Designing a nanobody against Mytilus K14165

The site on K14165, a protein from Mytilus, poses a problem of mixed chemistry. Its helices, strands and loops set hydrophobic side chains beside acidic and polar ones, and a binder must cover the former without stranding the latter away from water.

Target sequence: MSFVSQFAQLTDFLYLSSAFAITRERLLDFRITHIINCTLEAPSPNELEIKTTFLQIGDNPQSRLDEYFDKVADEINDVVMQGGNVLVHCLGGVSRSSTICIAYLMKHKKMKLKEAHDFVKSKRRIIRPNIGFWEQLVNYERKLFGSNTVNLIETSTGLIPDIYSDQTKNML

Starting nanobody (VHH): EVQLVESGGGLVQAGGSLRLSCAASGSSLSNAIMGWYRQAPGKQRVVVASIYNPVWTTYSNSVKGRFTISRDNAKNTVYLQMNSLKPEDTAVYYCWLFTETLELYWGQGTQVTVSS

The predicted pose of the binder on its target:
């Protein structure tokens, strides 16, 4: 299966993808009612009547995606509770959109960070939040739960989440 | 490997127009997303516009209504029609391309200078 074309189903009502996986047919077939576009640069379908929320955020460690965590997690939850289906995407479906999905699962499904990350990665194997987004997720976990299941560690090549440590890196 | 060549930049007076072109060459170009970023002196590179397929586009708020992105799929070329230019549009304009293999490519840039 091509990861670029994957339209990953995270829950009954929540989907994660790259910009390339978005087609008119898929949006209609999966009854997508709301799109969260986590980019500055990915085009949006303009011929369909689907409500689109734009998080105008670049994929770099300095981007403050955490300023959207509560608002967007709540927006996803509200749409789903009203019977809608949500697609969250960025350009590659790897960093920005996966981070937003993890934040939603932490806040509204009460998954701790390691569990939420592993769950999303089990549905879309190529996700890899950038290190700034990992810092933001670690802080969010502490805010929500008072403790952490993922911590950042220094290595010779820089800061990484501990779940990427060499002993288990390829198994995650 | 993909190569991107921008053209059409130059000096223009405020209120004027320019048309930028970016020709893409290389393999694996079908269904690529293409677009433009710009970098003003002393500032970070920011998005201007992008296009996927012939119909799906996005524009930054600062250029919406003045700039139009279009694409000739037969030539793998994207165009940026820039109307009602302002001095704040002065920047190096970079073409970019994102492939279905999740690879990002940048052009070398073309200078646009808008004089008052």
């Amino acid at each position: 299966m091509s990861f670029v074309s994957q339209f990953a189903q995270l829950t009954d009502f929540l989907y994660l993808s790259s910009a390339f996986a978005i087609t008119r047919e898929r949006l209609l077939d999966f009854r997508i009612t709301h799109i969260i576009n986590c980019t500055l640069e990915a085009p949006s379908p303009n011929e369909l009547e689907i409500k689109t929320t734009f998080l105008q955020i670049g994929d770099n460690p300095q981007s403050r995606l955490d300023e959207y965590f509560d608002k967007v997690a709540d927006e996803i939850n509200d749409v789903v509770m009203q019977g809608g289906n949500v697609l969250v995407h960025c350009l590659g479906g790897v960093s920005r959109s996966s981070t937003i999905c993890i934040a939603y699962l932490m806040k509204h499904k009460k998954m701790k960070l390691k569990e939420a990350h592993d769950f999303v990665k089990s549905k879309r194997r190529i996700i890899r939040p950038n290190i700034g987004f990992w810092e933001q997720l670690v802080n969010y976990e502490r805010k929500l739960f008072g403790s952490n299941t993922v911590n950042l560690i220094e290595t010779s090549t820089g800061l990484i989440p501990d779940i990427y440590s060499d002993q288990t890196k390829n198994m995650l | 490997e993909v190569q991107l060549v921008e053209s059409g930049g130059g000096l223009v007076q405020a209120g004027g127009s320019l048309r930028l072109s970016c020709a893409a060459s290389g393999s694996s170009l079908s269904n690529a997303i293409m677009g433009w970023y710009r970098q003003a002196p002393g500032k970070q590179r920011v998005v201007v516009a992008s296009i996927y397929n012939p119909v799906w586009t996005t524009y930054s708020n600062s250029v919406k209504g003045r700039f139009t992105i279009s694409r000739d799929n037969a030539k793998n070329t994207v165009y940026l029609q820039m109307n009602s230019l302002k001095p704040e549009d002065t920047a190096v304009y970079y073409c970019w391309l994102f492939t279905e293999t999740l690879e990002l490519y940048w052009g070398q840039g073309t200078q646009v200078t808008v004089s008052s």

All structures and effects here are computed, each effect being judged from a model's assessment of the interface with no laboratory measurement. Numbering is sequential along each chain rather than by an antibody scheme, and residues belong to the binder unless marked as the target's.

1. What do p.Ile33Val in CDR1 and p.Thr58Tyr in CDR2 do to the starting design? They are expected to reduce affinity sharply. Originally, Ile33 rests against target Phe20 and Pro43, and Thr58 against the same proline. The candidate yields no reliable binding arrangement, so its new contacts are unknown. The starting design remains the running best.

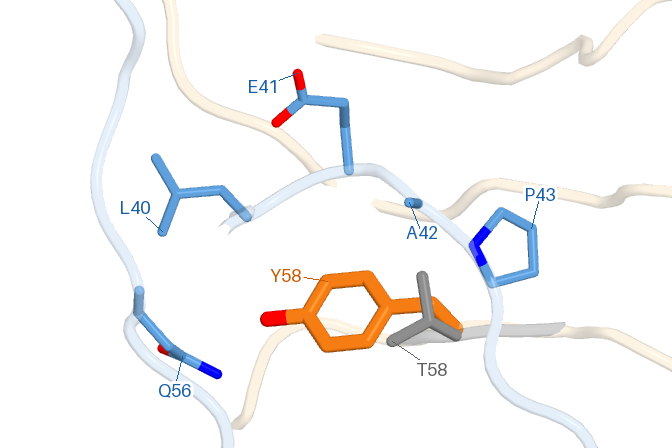
The p.Thr58Tyr variant is overlaid on the earlier pose near target Leu40, Glu41 and Pro43, with the old side chain gray, the new one orange and target residues blue. These views use one predicted model apiece and draw its polar contacts as dashes; the text goes by what most predictions agree on, which may be fewer bonds.

2. How does the starting design respond to p.Tyr52Phe and p.Pro54Ala in CDR2? This pair is expected to enhance affinity. Phe52 keeps the tyrosine's contacts with target Phe20 and Pro43 and adds target Pro45, while position 54 makes no lasting contact either way. Shedding a hydroxyl may suit these nonpolar neighbors, though the alanine could also help by freeing the loop. Both edits are carried forward.

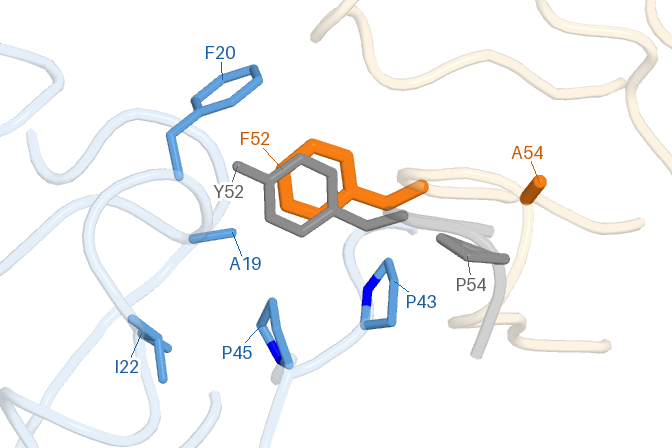
The edits p.Tyr52Phe and p.Pro54Ala appear with target Phe20, Pro43 and Pro45.

3. What follows from p.Glu100Leu and p.Leu104Ser in CDR3? Enhanced affinity is expected. Leu100 lies against target Phe20 as the glutamate did, plausibly a better match for a hydrophobic ring than an acid is. Position 104 stays off the interface, and several CDR2 contacts rearrange. Neither edit can claim the gain alone, and both join the running best.

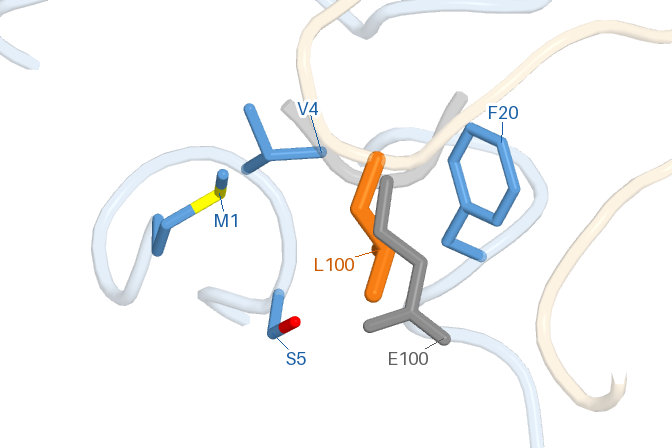
The edit p.Glu100Leu is shown with target Val4 and Phe20.

4. What happens with p.Asn53Pro in CDR2 and p.Thr101Ser in CDR3? A large reduction in affinity is expected. Asn53 has no steady target contact and Thr101 only grazes target Met1; neither replacement engages the target. Yet Ser50 loses its hydrogen bond to the backbone of target Glu41, and Ile33 leaves target Pro43, suggesting an indirect effect on loop shape. The pair is dropped.

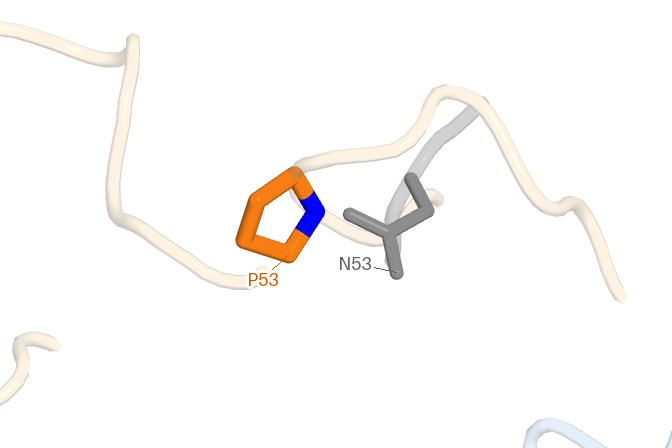
The edit p.Asn53Pro is shown with no target residue close enough to draw.

5. What if p.Asn53Pro comes with p.Ala32Asn in CDR1? Affinity is again expected to fall steeply. Residue 32 only brushes target Phe20 before and after, but the binder shifts: Phe52 trades target Phe20 for target Ala19, and Ile33 and Ser50 part from target Pro43. Neither edit is kept.

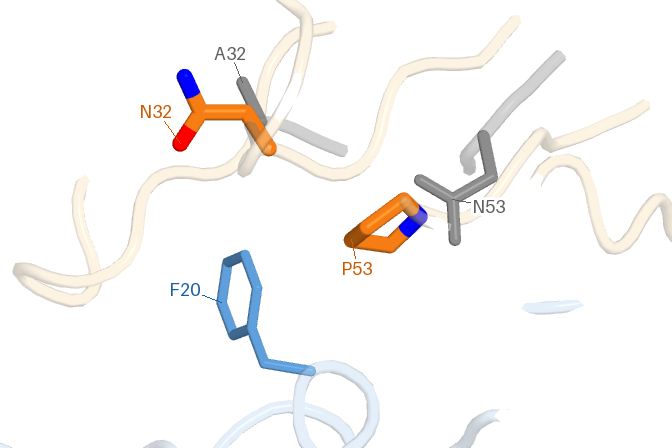
The edits p.Ala32Asn and p.Asn53Pro appear beside target Phe20.

6. And how does p.Asn53Pro fare with p.Thr58Gly? This candidate is expected to reduce affinity greatly and is set aside. Thr58 covers target Glu41, Ala42 and Pro43, whereas glycine scarcely reaches the proline, and the Ser50 hydrogen bond disappears. In every Pro53 candidate, Phe52 picks up target Ala19 while Ile33 loses target Pro43. Proline's constrained backbone probably distorts CDR2, although this edit is never tested alone.

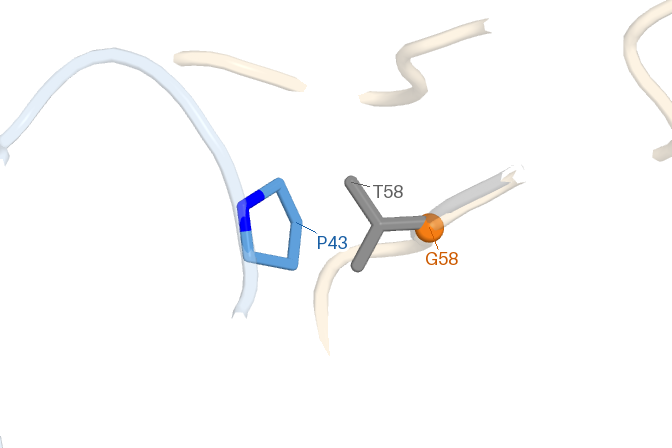
The edit p.Thr58Gly is shown near target Pro43, with the old binder overlaid on the new pose.

7. What is the effect of p.Ile51Lys in CDR2 with p.Leu102Pro in CDR3? The expected loss of affinity is large. Lys51 gives up a faint contact with target Pro43, and Pro102 still meets target Val4, as leucine does. Elsewhere, Ile33 and Ser50 lose target Pro43 and Trp56 loses target Ile22. Position 51 usually faces a nanobody's core, so a charge there may unsettle it, as proline may unsettle CDR3. The running best stands.

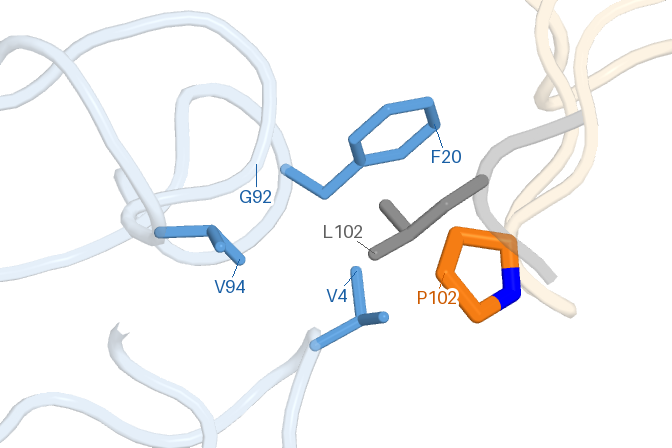
The edit p.Leu102Pro appears with target Val4, Phe20, Gly92 and Val94.

8. What does p.Thr58Arg do on its own? It is expected to enhance affinity. Where threonine simply lies against target residues 41 to 43, arginine hydrogen-bonds to target Asn37 and Thr39 and to the backbone of target Thr39 and Ala42. It also packs against target Leu40, Pro43 and Phe54. A long stem tipped with several hydrogen-bond donors seems to fit this mixed patch, outweighing a lost backbone hydrogen bond between Thr57 and target Ser44. Arg58 enters the running best.

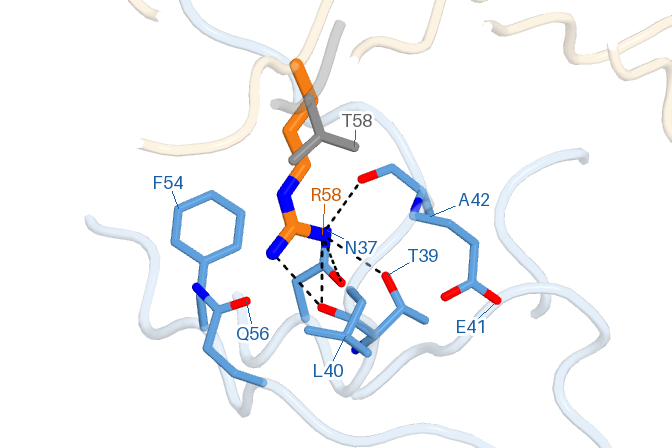
The edit p.Thr58Arg is shown with target Asn37, Thr39, Leu40, Ala42 and Phe54.

9. How do p.Arg58Gly and p.Leu100Glu compare with that design? They are expected to reduce affinity. Glycine forfeits the arginine's whole network and only skims target Pro43, while Glu100 returns a charge to the contact with target Phe20. Recovering the bond between Thr57 and target Ser44 apparently does not compensate. Arg58 and Leu100 stay.

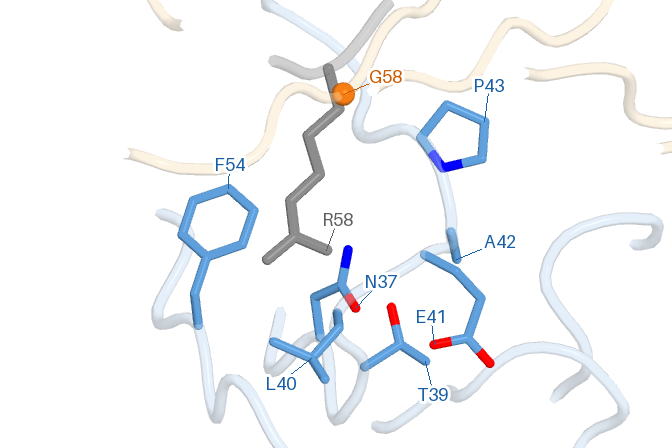
The edit p.Arg58Gly appears with target Asn37, Thr39, Ala42, Pro43 and Phe54.

10. What comes of p.Thr99Met in CDR3? Affinity is expected to stay about the same. Both side chains merely graze target Phe20, so methionine's extra length seems to find little to cover. A new hydrogen bond from Thr57 to target Asn46 brings no evident benefit, and Thr99 is retained.

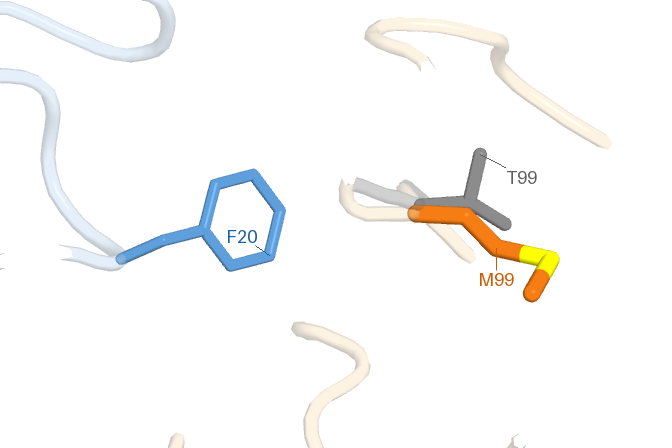
The edit p.Thr99Met is shown beside target Phe20.

11. What about p.Ser50Ala in CDR2 together with p.Arg58Gly? They are expected to reduce affinity severely. Ala50 touches target Pro43 but has no hydroxyl to bond with the backbone of target Glu41, and Gly58 again gives up the arginine's bonds. Two neighboring polar anchors vanish at once, which likely explains the size of the drop. The candidate is discarded.

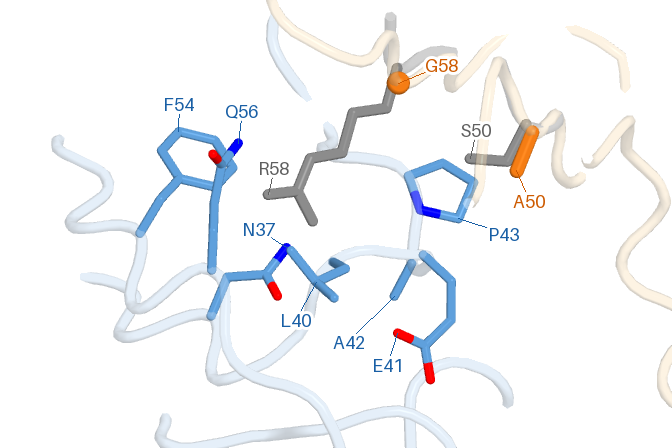
The edits p.Arg58Gly and p.Ser50Ala appear with target Asn37, Glu41, Ala42 and Pro43.

12. How does p.Ser50Lys behave alone? It is expected to reduce affinity drastically, and Ser50 stays. Lysine might seem a natural partner for target Glu41, but the serine binds that residue's backbone rather than its acid group. No dependable pose emerges with lysine, perhaps because the space is too tight for so long a side chain.

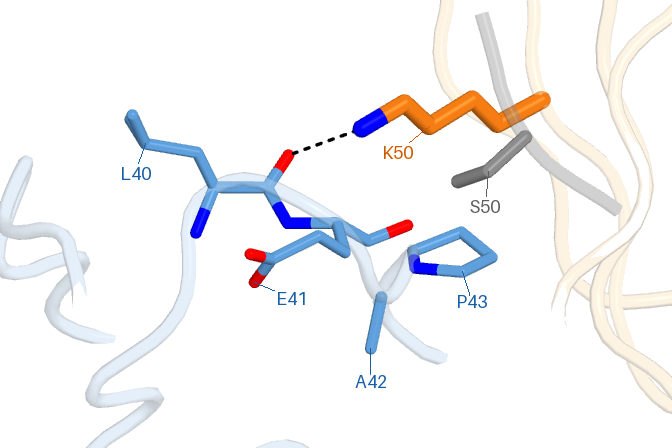
The edit p.Ser50Lys is shown with target Leu40, Glu41, Ala42 and Pro43.

13. Where do p.Ser50Val and p.Arg58Met lead? They lead to a large expected reduction in affinity. Val50 nestles against target Glu41 and Pro43, and Met58 preserves the arginine's packing on target Leu40, Pro43 and Phe54, but the hydrogen bonds at both positions are gone. Trp56 also leaves target Ile22 and Thr23. Nonpolar contact alone appears insufficient here, and neither edit survives.

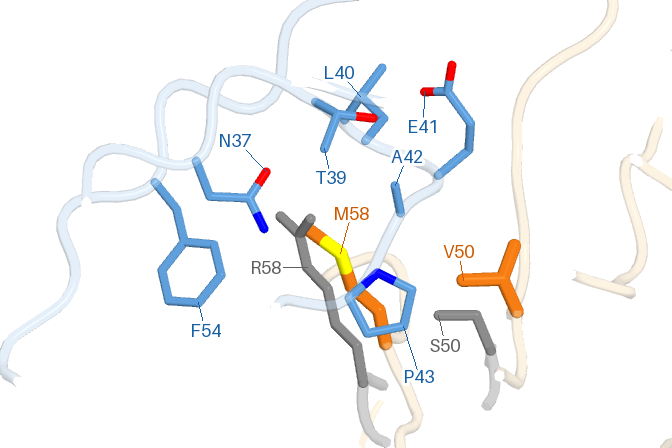
The edits p.Arg58Met and p.Ser50Val appear with target Leu40, Glu41, Pro43 and Phe54.

14. What does p.Trp96Leu in CDR3 change? It is expected to reduce affinity. Tryptophan spans target Glu41 and Leu91, whereas leucine holds on to neither, and Ile33 loses target Pro43 too. The broad ring probably supplies reach that a smaller hydrophobic group lacks, so Trp96 is kept.

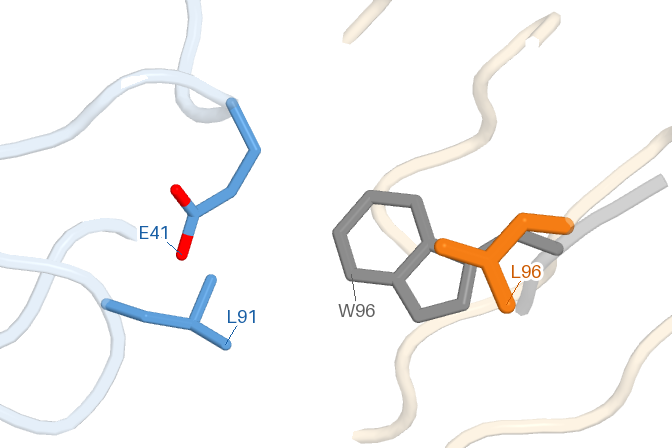
The edit p.Trp96Leu is shown with target Glu41 and Leu91.

15. What results from p.Arg58Tyr with p.Thr101Arg? Affinity is expected to drop substantially. Tyr58 lies against target Leu40, Glu41 and Phe54 and hydrogen-bonds to target Gln56, but abandons the arginine's bonds to target Asn37, Thr39 and Ala42. Position 101 has no steady contact in either form, making the exchange at 58 the likelier, though unisolated, cause. The running best is unchanged.

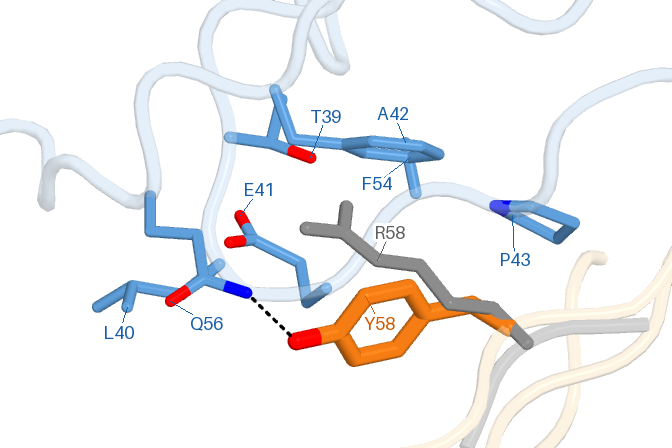
The edit p.Arg58Tyr appears with target Thr39, Leu40, Glu41, Phe54 and Gln56.

16. How does p.Phe98Ile in CDR3 compare? Little change in affinity is expected. Isoleucine keeps the phenylalanine's contacts with target Phe20 and Leu91, while Leu102 gains target Phe20 and Gly92. The position seems to call for hydrophobic bulk without requiring an aromatic ring. With no clear gain, Phe98 remains.

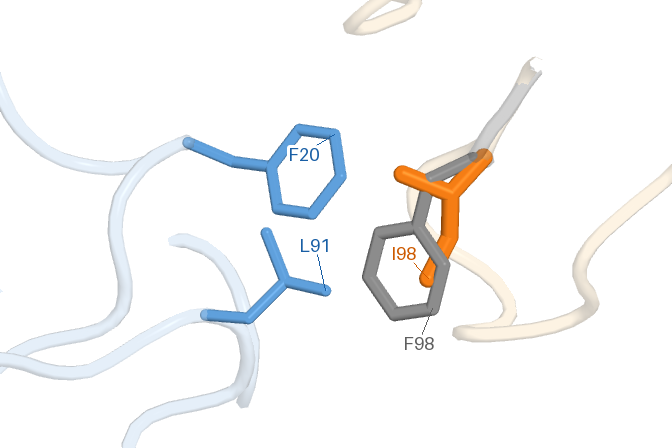
The edit p.Phe98Ile is shown with target Phe20 and Leu91.

17. What do p.Arg58Ser and p.Trp96Leu do together? They are expected to reduce affinity heavily and are not adopted. Ser58 retains only the contact with target Pro43, and Leu96 again falls short of the target. Phe98 also moves from target Phe20 toward target Glu41. The loss exceeds that of p.Trp96Leu alone, consistent with a further cost for removing the arginine.

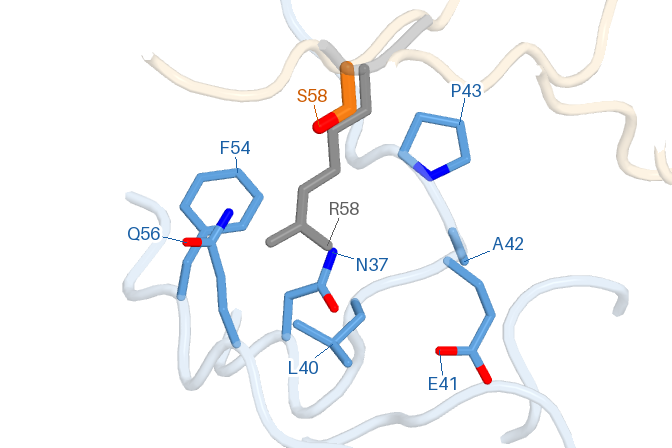
The edit p.Arg58Ser appears with target Asn37, Leu40, Ala42, Pro43 and Phe54.

The best design overall is candidate 8, carrying p.Tyr52Phe, p.Pro54Ala, p.Thr58Arg, p.Glu100Leu and p.Leu104Ser. Its interface is modelled with confidence, and its predicted affinity is far above that of the starting design.

Final sequence: EVQLVESGGGLVQAGGSLRLSCAASGSSLSNAIMGWYRQAPGKQRVVVASIFNAVWTRYSNSVKGRFTISRDNAKNTVYLQMNSLKPEDTAVYYCWLFTLTLESYWGQGTQVTVSS

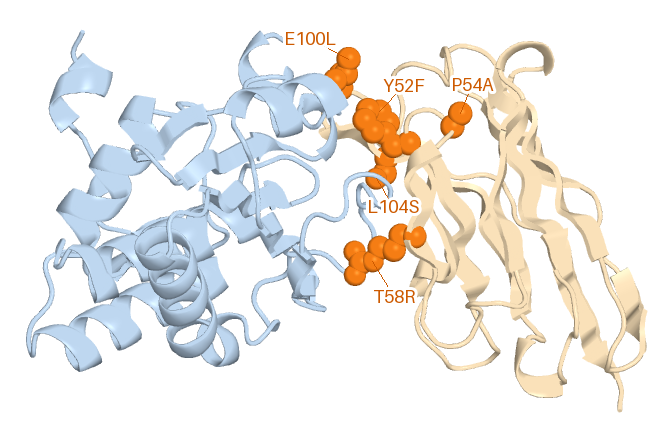
The whole final complex shows the target in pale blue, the binder in pale orange and side chains that differ from the start as orange spheres.

The predictions favor a binder that grips the target loop around Glu41 with specific hydrogen bonds: a small serine at 50 for its backbone, and arginine at 58 reaching target Asn37, Thr39 and Ala42. They also favor the large Trp96 across target Glu41 and Leu91, and a hydrophobic cluster of Ile33, Phe52, Leu100 and either Phe98 or Ile98 around target Phe20. Val47 against target Leu40 and Glu41, and Trp56, which hydrogen-bonds to target Glu47, complete the modelled interface but are never varied.

The predictions disfavor lysine at 50, a smaller side chain at 96 and, judging from paired edits, proline at 53, Lys51 with Pro102, and replacements that give up the hydrogen bonds of Ser50 or Arg58.